# Fitting a nanobody to the Lon N-terminal domain

The surface this nanobody covers is a short stretch of strand, the loops around it and the start of a helix. It lies on the N-terminal domain of Lon protease 1 from Hydrogenovibrio crunogenus and mixes exposed backbone with charges of both signs.

Target sequence: VFVLALRDVVVFPGMVVPLFVGRPKSMNALNAAMKEDKQIFLVTQKNATEETPTIDNLYQTGVMANILQLLKLPDGTLKVLVEGVKRFELLALNDEENFLTGDIQQVESDEQLDNDGVVLVRTIQERFQDYAALKKKIPSEVLKSVQKITDPNRLVDTISANLKLGIEEKQTLLEILTINDRLEHILKTIETEI

Starting nanobody: EVQLVESGGGLVQPGRSLTLSCAASGFTLSSYVMGWYRQAPGKQRELVAAIRSGGTYYIDSVRGRFTISRDNAKNSIYLQMNSLRPEDTALYYCARGPEYDSAGDDYDYWGQGTQVTVSS

Modelled complex:
């Protein structure tokens, strides 16, 4: 698959985000993906300043994303609107001279909530409301969405995308695969941020 | 504390050259798109040139005449303007664009500008 290494953003499933892309291999990967299935694998760099990332410079879990829109900007960069879809593990990174490709494996986590998990969902919704009230500038549409989401996976990913956290903390949330552990971790994270 | 300070403008005759400088402070410019914009009287501000790791960009009217460059050690960018024409007369701005290969905003910091006037 085509790979786009990201400096300072972690993309979650369901997240729609505009990206600015200016490295030649990154732009070439996007253009190539547009000619095929309009999908690209997004993975975050461990060191944002690395210009030529290798597999050791990348986190191991990333997100396959759909390319919704791609625009050339006047300054020669690309603005691309992407939507994260599913978590994948990066097994190998291939430098194809003009772009990066990767060997990826879909990660599966289809765990049912336990009794503690059901309680945690409501608690998390309430605590996120408290978090947002602390002048964190959370959009009202996100607040409304969080209160209406019934799927725990979507809830946690939506909140994770909207917490004001460092890259390492966001990446930790992305990498937790069991829903019960993810619910526990995000509650702890929210309470630390209050 | 992000600051961009332009210098090097002036009055010159057509066909002559100028070099504009932009000193950046409060950030390291190497991972950002940096640009020069200009605004002539009565016109909208327009991008002239941009620089990023791995490439440069110019609008058609200046390609071959203007050269943007970067000195990371001085945290500065430059615009070498050759074969100046009266239509290049404008207030020239240095601007910081987005950090590339990331999420972010469009150009978010601007200098105060330096005037370039090309006249006989």
């Amino acid at each position: 698959v085509f790979v786009l290494a990201l400096r300072d953003v972690v993309v979650f499933p369901g997240m729609v985000v505009p990206l600015f892309v200016g490295r030649p291999k990154s732009m070439n990967a996007l253009n190539a993906a547009m000619k095929e299935d309009k999908q690209i694998f997004l993975v975050t760099q461990k060191n944002a300043t690395e210009e030529t990332p290798t597999i050791d410079n990348l986190y191991q879990t990333g997100v396959m994303a759909n390319i919704l829109q791609l625009l050339k900007l006047p300054d020669g960069t690309l603005k691309v609107l992407v939507e994260g879809v599913k978590r994948f593990e990066l097994l190998a990174l291939n430098d194809e001279e003009n772009f990066l490709t990767g060997d990826i494996q879909q990660v599966e986590s289809d765990e049912q909530l336990d009794n503690d998990g059901v309680v945690l969902v409501r608690t998390i919704q309430e605590r996120f409301q408290d978090y947002a009230a602390l002048k964190k500038k959370i959009p009202s549409e996100v607040l409304k969405s969080v209160q209406k989401i019934t799927d725990p996976n979507r809830l946690v990913d939506t909140i994770s995308a909207n917490l004001k956290l460092g890259i390492e903390e966001k990446q930790t949330l992305l990498e937790i695969l069991t829903i019960n552990d993810r619910l526990e971790h995000i509650l702890k994270t929210i309470e630390t941020e209050i | 504390e992000v600051q961009l300070v332009e210098s090097g403008g002036g009055l010159v005759q057509p066909g002559r050259s100028l070099t504009l400088s932009c000193a950046a402070s409060g950030f390291t410019l190497s991972s950002y798109v940096m640009g020069w914009y200009r605004q002539a009287p009565g016109k909208q501000r327009e991008l002239v040139a941009a620089i990023r790791s791995g490439g440069t960009y110019y609008i058609d009217s200046v390609r071959g005449r203007f050269t943007i460059s970067r000195d990371n050690a001085k945290n500065s960018i430059y615009l070498q303007m050759n074969s100046l024409r009266p239509e290049d007369t404008a207030l020239y701005y240095c601007a910081r664009g987005p950090e590339y290969d990331s999420a972010g905003d469009d150009y978010d910091y601007w200098g105060q500008g330096t005037q370039v006037t090309v006249s006989s």

Numbering runs sequentially along each chain, with no antibody scheme. The binder's third variable loop, CDR3, lies against target R7 to V9 and F20 to S26. CDR1 and CDR2 reach target E51 and the turn around P74 and D75.

All structures and binding outcomes here are computational estimates, and none has been measured. Each design modifies the working design, meaning the best so far, and is compared with it.

## 1. S30Q, D101G and S102L

Does the variant with S30Q in CDR1 and D101G and S102L in CDR3 show enhanced affinity? No, predicted affinity is greatly diminished, and no reliable pose emerges. Binder D101 originally forms a salt bridge with target R23 and hydrogen bonds to S26 and nearby backbone, while S102 bonds to the target's D8 and F20 backbone. Disrupting this network probably matters more than changing the peripheral S30.

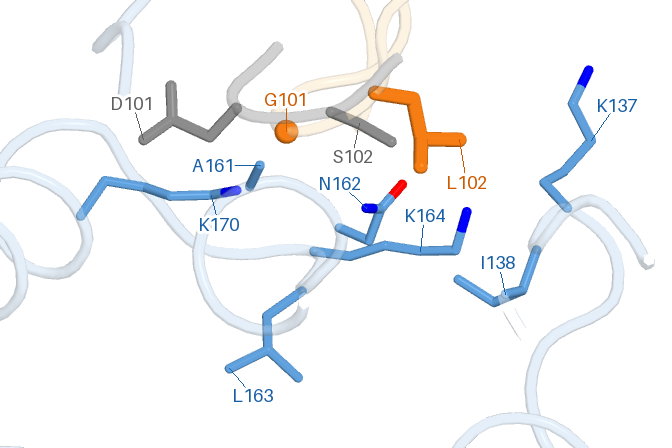
D101G and S102L near target K137 and N162, earlier binder superimposed, with old side chains gray, new ones orange and target residues blue. The close-ups each come from a single predicted structure, whose polar contacts are dashed; the description keeps to bonds found in a majority of the models.

## 2. S53N

Does S53N in CDR2 improve binding? No, it is predicted to be roughly neutral. Asparagine keeps serine's hydrogen bond to target E51 and adds some packing, while binder L47 loses touch with target P74. Either small polar residue seems to serve, and serine stays.

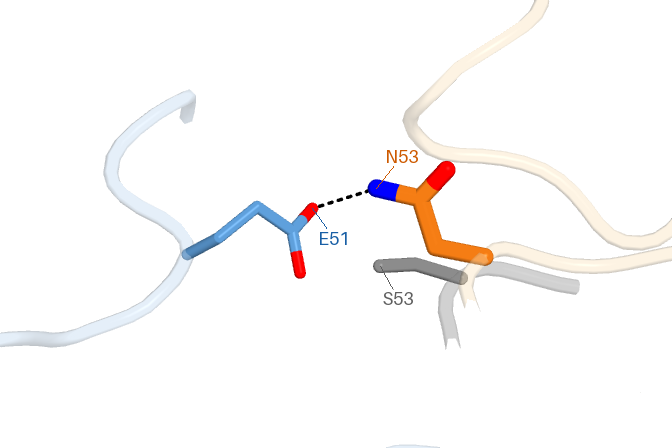
S53N beside target E51.

## 3. Y57A, D106M and Y107N

What is the impact of Y57A in CDR2 with D106M and Y107N in CDR3? Strongly negative, most likely, with no convincing modelled pose. Binder Y57 had rested on target P74 and D75, Y107 had hydrogen bonded to D75, and D106 had only grazed target F20. Removing both tyrosines may loosen the hold on the turn.

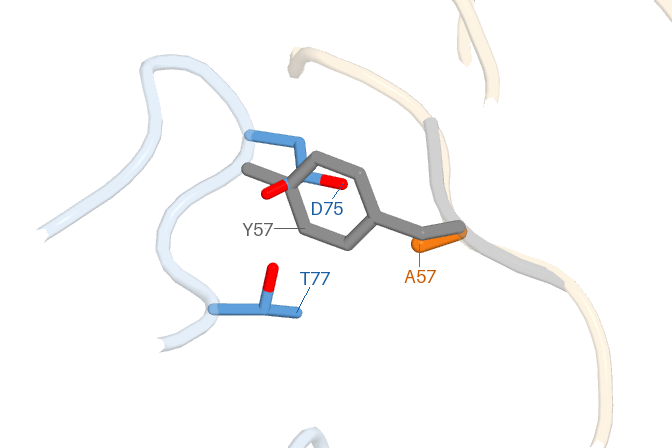
Y57A near target D75 and T77, with the earlier binder superimposed.

## 4. S102F, D105F and D106W

Following S102F, D105F and D106W in CDR3, how does the binder compare? It is predicted to bind worse, and in a different pose. Binder position 102 loses its bonds to the target's D8 and F20 backbone. The other two, formerly at the edge of target F20, settle elsewhere: F105 around target M15 and A161, W106 against V16, E83 and R154. Together, these bulky rings apparently suit another patch.

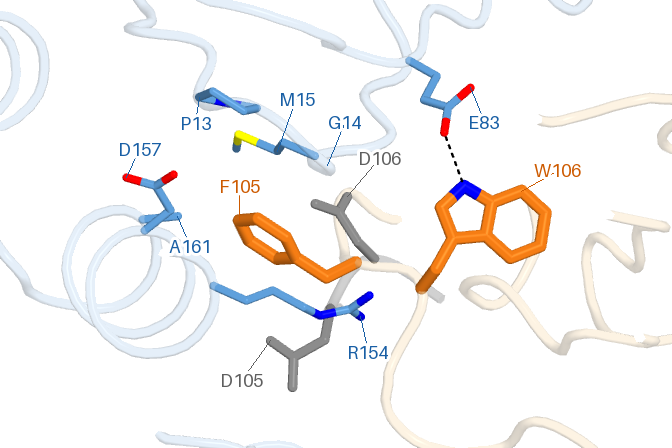
D105F and D106W near target M15, E83 and R154, with the earlier binder superimposed.

## 5. Y100K

Does Y100K in CDR3 enhance affinity? No, computed affinity falls sharply and the pose becomes uncertain. The tyrosine had packed against target R7 and V21 to R23 and hydrogen bonded to E51. Lysine would bring a positive charge close to two arginines, which plausibly repel it.

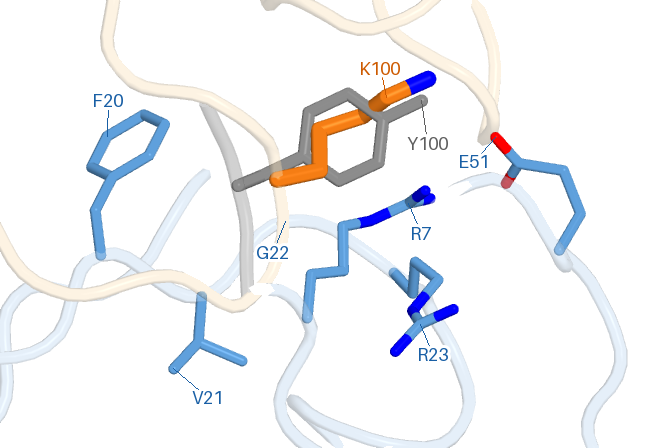
Y100K among target R7, R23 and E51.

## 6. S31W

Does S31W in CDR1 improve binding? No, it makes predicted binding worse. Serine sits against target R7, whereas tryptophan reaches A48 and T49. Binder S53 and Y100 lose hydrogen bonds to target E51 and R7, respectively, suggesting that the large ring unsettles its neighbors.

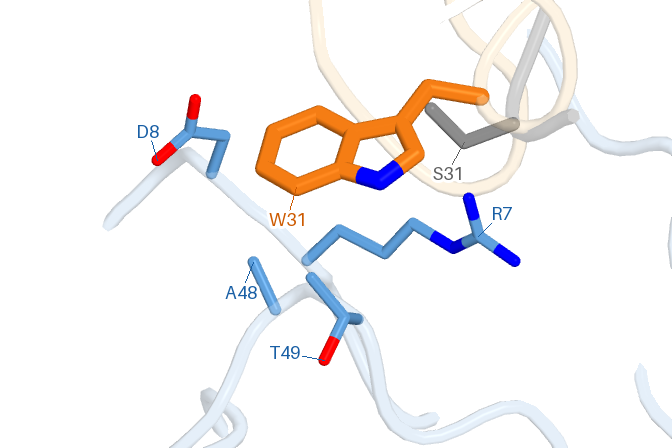
S31W with target R7, A48 and T49.

## 7. E99Q

How would you describe the impact of E99Q in CDR3? Negligible, according to the prediction. Glutamine still lies against target R7 and removes a negative charge near target D8, but binder R52 and S53 lose contacts. Relieving the repulsion seems insufficient, and the starting nanobody remains the working design.

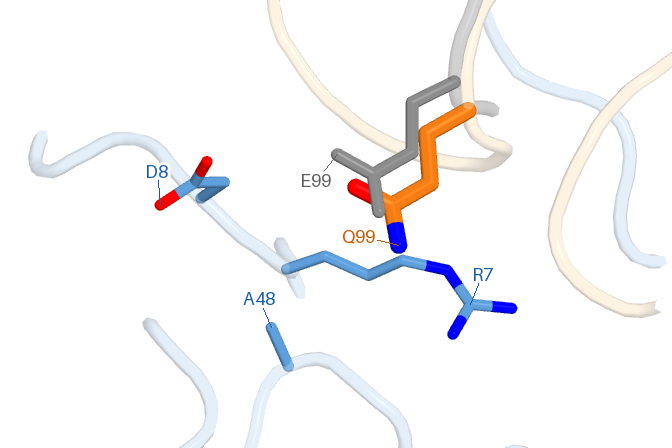
E99Q beside target R7 and D8.

## 8. E99Y

Following E99Y, how does the binder compare with the working design? It is predicted to bind better. Glutamate packed only against target R7, while tyrosine covers both R7 and D8, and binder S31 gains a hydrogen bond to R7. Since glutamine also removed the charge, the ring's broad surface probably makes the difference. E99Y is carried forward.

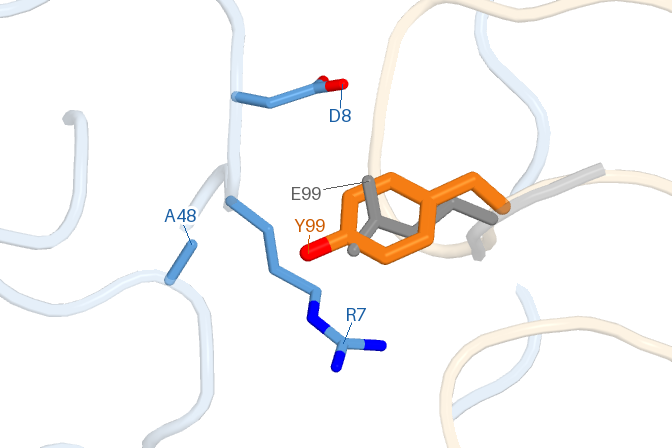
E99Y beside target R7, D8 and A48.

## 9. D101W

Does the D101W variant show enhanced affinity? No, predicted affinity is much diminished, with no dependable pose. Aspartate fits at the start of a target helix, bonding to R23, S26 and the backbone of G22 and R23. Such sites often favor a small negative group, and tryptophan likely fails on both size and charge.

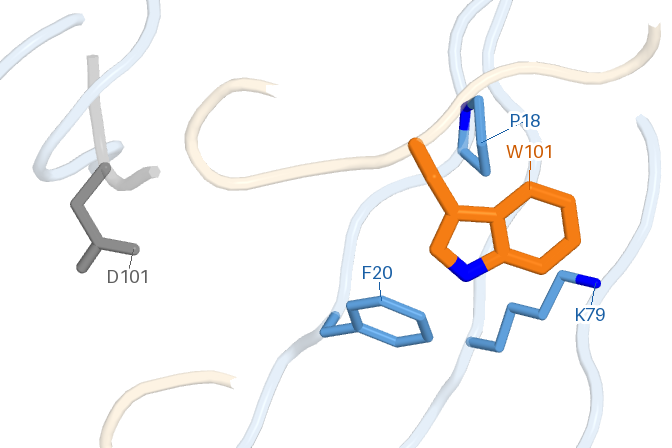
D101W near target P18, F20 and K79, with the earlier binder superimposed.

## 10. Y100P

Does Y100P improve binding? No, modelled binding weakens. Proline keeps the backbone hydrogen bond to target R7 and the contact with G22, but trades packing on R7 and R23 for F20. Binder R52 also lets go of target G22. Proline's rigidity may shift the loop unfavorably, despite new hydrogen bonds from binder Y99.

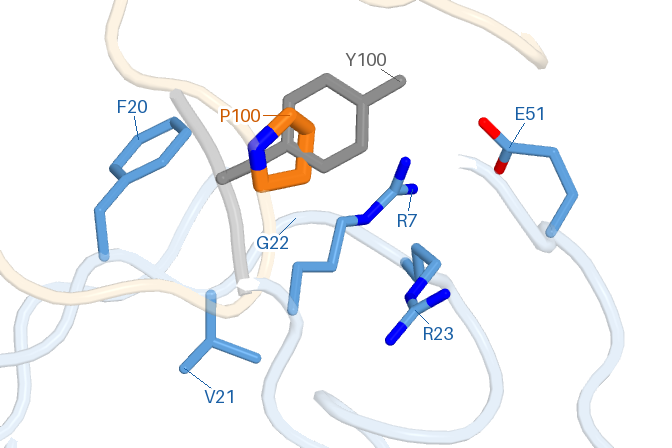
Y100P with target R7, F20, G22 and R23.

## 11. V33Y, Y99E and D105M

What is the effect of V33Y in CDR1 with Y99E and D105M in CDR3? Very negative, by prediction, and the binder finds no clear placement. Y99E undoes the earlier gain beside target D8, and tyrosine may crowd target D75 where valine fitted. Binder D105 had little contact to lose, but the individual effects cannot be separated.

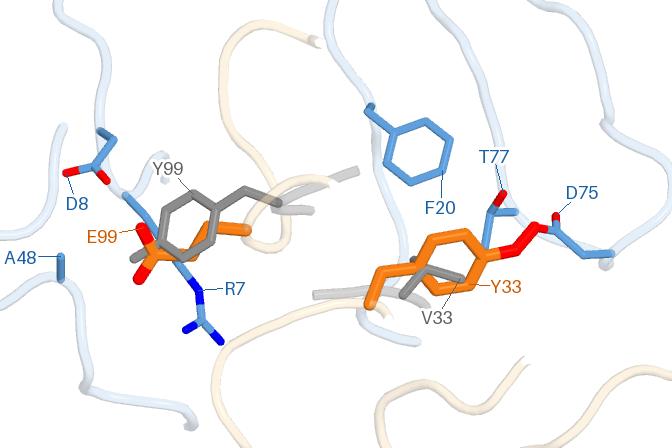
Y99E and V33Y with target R7, D8 and D75.

## 12. Y99R

After Y99R, how does the binder compare? It is expected to bind worse. Arginine stays against target R7 and replaces tyrosine's packing on D8 with a salt bridge, while binder S31 loses its hydrogen bond to R7. A charge that attracts one of these target neighbors may repel the other, which would favor a neutral ring.

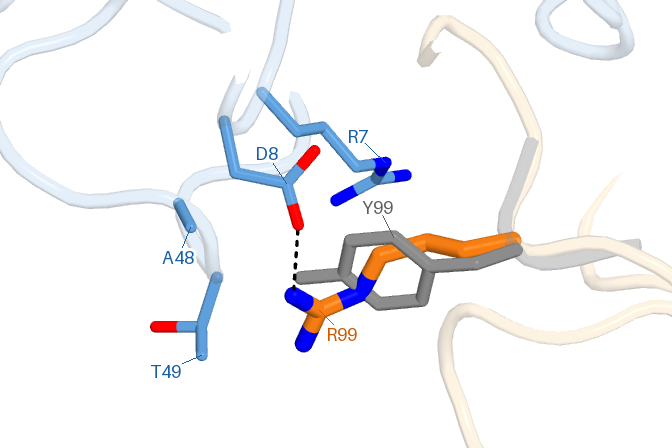
Y99R beside target R7 and D8.

## 13. D101E, D106Y and Y107H

Do D101E, D106Y and Y107H in CDR3 enhance affinity? No, computed affinity is diminished. Glutamate preserves aspartate's polar network, and binder Y106 gains contacts with target L73 and D75. However, H107 loses tyrosine's hold on D75, and binder L47 also loses contact there. Either the rearranged turn contacts or the longer acid could be responsible.

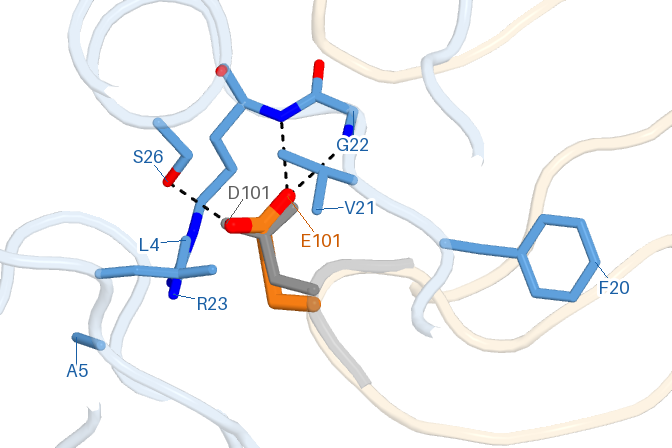
D101E with target G22, R23 and S26.

## 14. Y57N

Does Y57N in CDR2 improve binding? Yes, predicted binding improves greatly. Asparagine gives up tyrosine's packing and hydrogen bond at target P74 but stays against D75 and G76, and binder R52 gains a bond to the G76 backbone. A smaller residue may let CDR2 settle better. That R52 bond also appears in designs 12 and 13, however, so the contacts do not fully explain the gain. Y57N joins E99Y in the working design.

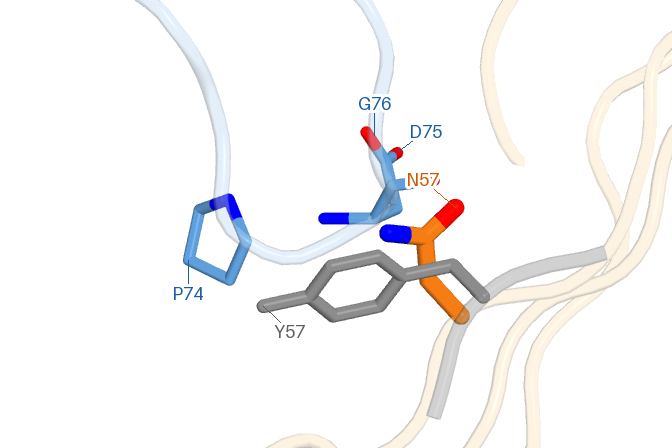
Y57N against target P74, D75 and G76.

## 15. N57S, G104T and Y107V

How would you describe the impact of N57S in CDR2 with G104T and Y107V in CDR3? Strongly negative, the prediction suggests. Binder S57 adds hydrogen bonds to the target's D75 and G76 backbone, and position 104 remains marginal. But V107 loses tyrosine's bond and packing at target D75, and binder R52 releases target G22. These losses may outweigh the new bonds.

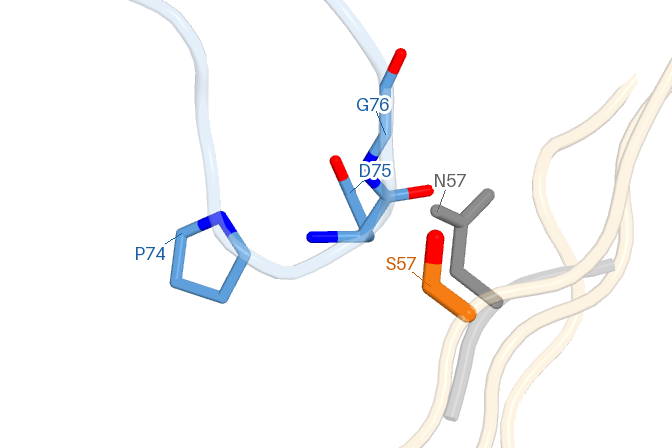
N57S against target P74, D75 and G76.

## 16. A50K, R52Y and Y99E

With A50K and R52Y in CDR2 and Y99E in CDR3, how does the binder fare? It is predicted to bind far worse, without a trustworthy pose. Binder A50 had fitted against target D75, and R52 had bonded to the target backbone at G22, D75 and G76. Tyrosine is unlikely to reproduce that bridge, lysine may not fit, and glutamate again risks repulsion from target D8.

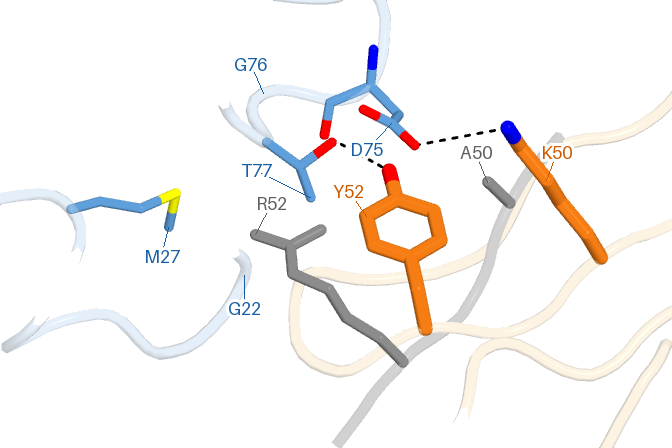
R52Y and A50K with target G22, D75 and G76.

## 17. S31E, P98S and D101A

Does the variant with S31E in CDR1 and P98S and D101A in CDR3 show enhanced affinity? No, predicted affinity drops steeply and the pose is unresolved. Binder S31 had bonded to target R7, and P98 had leaned on target F20. Losing the aspartate that pairs with target R23 is a likely contributor, in keeping with design 9.

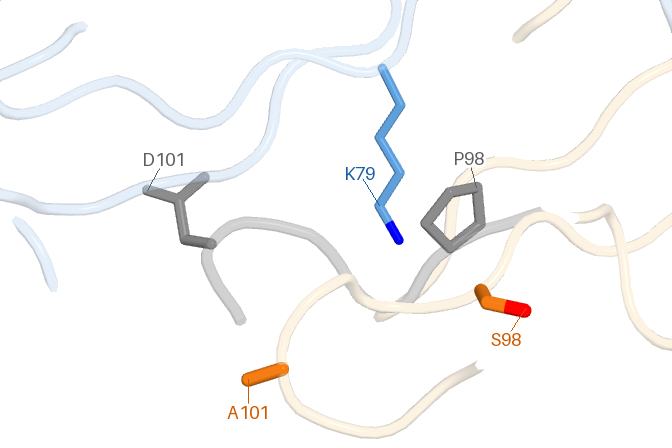
D101A and P98S with target K79, with the earlier binder superimposed.

## 18. S102T

Does S102T in CDR3 improve binding? No, it makes modelled binding worse. Threonine retains serine's backbone pairing with target F20 and adds packing and a hydrogen bond at R7, while binder D101 loses its packing there. The contacts offer no clear explanation, though the extra methyl group may crowd the loop.

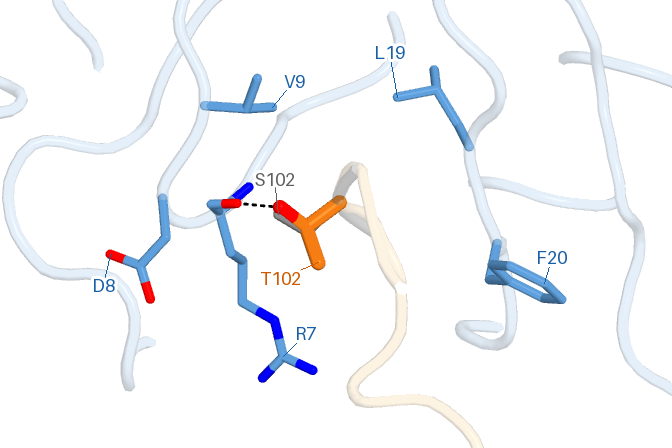
S102T with target R7, D8 and F20.

## 19. Y100L, G104S and D105G

What is the impact of Y100L, G104S and D105G in CDR3? Positive, most likely, as predicted binding improves. Leucine keeps the backbone bond to target R7 and the packing on G22, though it leaves R23. Binder S104 hydrogen bonds to target D8 where glycine made little contact, and position 105 still only brushes target F20. The new bond may help, but no substitution is tested alone. All three are kept.

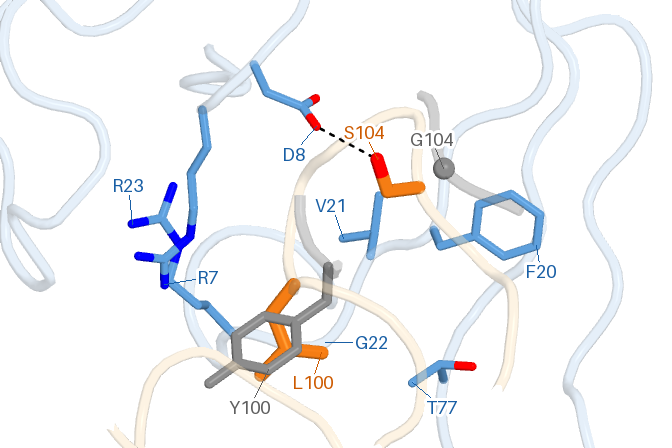
Y100L and G104S with target R7, D8 and G22.

## What this target wants

Design 19 is the best overall. It carries Y57N, E99Y, Y100L, G104S and D105G, has a confidently modelled interface, and is predicted to bind far better than the starting nanobody.

Final sequence: EVQLVESGGGLVQPGRSLTLSCAASGFTLSSYVMGWYRQAPGKQRELVAAIRSGGTNYIDSVRGRFTISRDNAKNSIYLQMNSLRPEDTALYYCARGPYLDSASGDYDYWGQGTQVTVSS

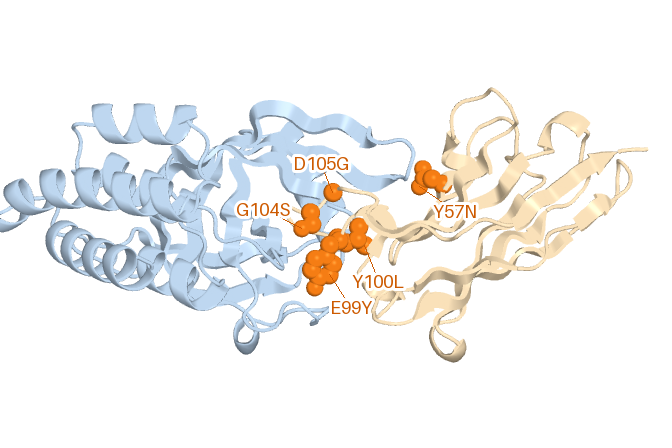
The final complex, with the target pale blue, the binder pale orange and side chains that differ from the start as orange spheres.

The predictions favor a CDR3 that pairs with the target backbone at R7 and F20, centered on an acid at binder position 101 that engages target R23 and S26. Aspartate is the best-supported choice, although glutamate can make the same polar contacts. Around it, the binder does best with a neutral aromatic at 99, tyrosine or leucine at 100, and a small serine at 102. Serine at 104 offers a further bond to target D8.

At the target's D75 turn, the predictions favor asparagine over tyrosine at binder position 57. They also support keeping binder R52 to bond with the backbone, Y107 to hold D75, and small residues at 33 and 50, though that evidence comes from combined substitutions.

The changes to avoid in the binder, by these predictions, are a charge at 99, lysine or proline at 100, removal of the acid at 101, and added bulk at 31 or 102. Extra contacts alone are a poor guide: a new salt bridge accompanies weaker predicted binding, while the largest gain comes from a smaller side chain that touches less of the target.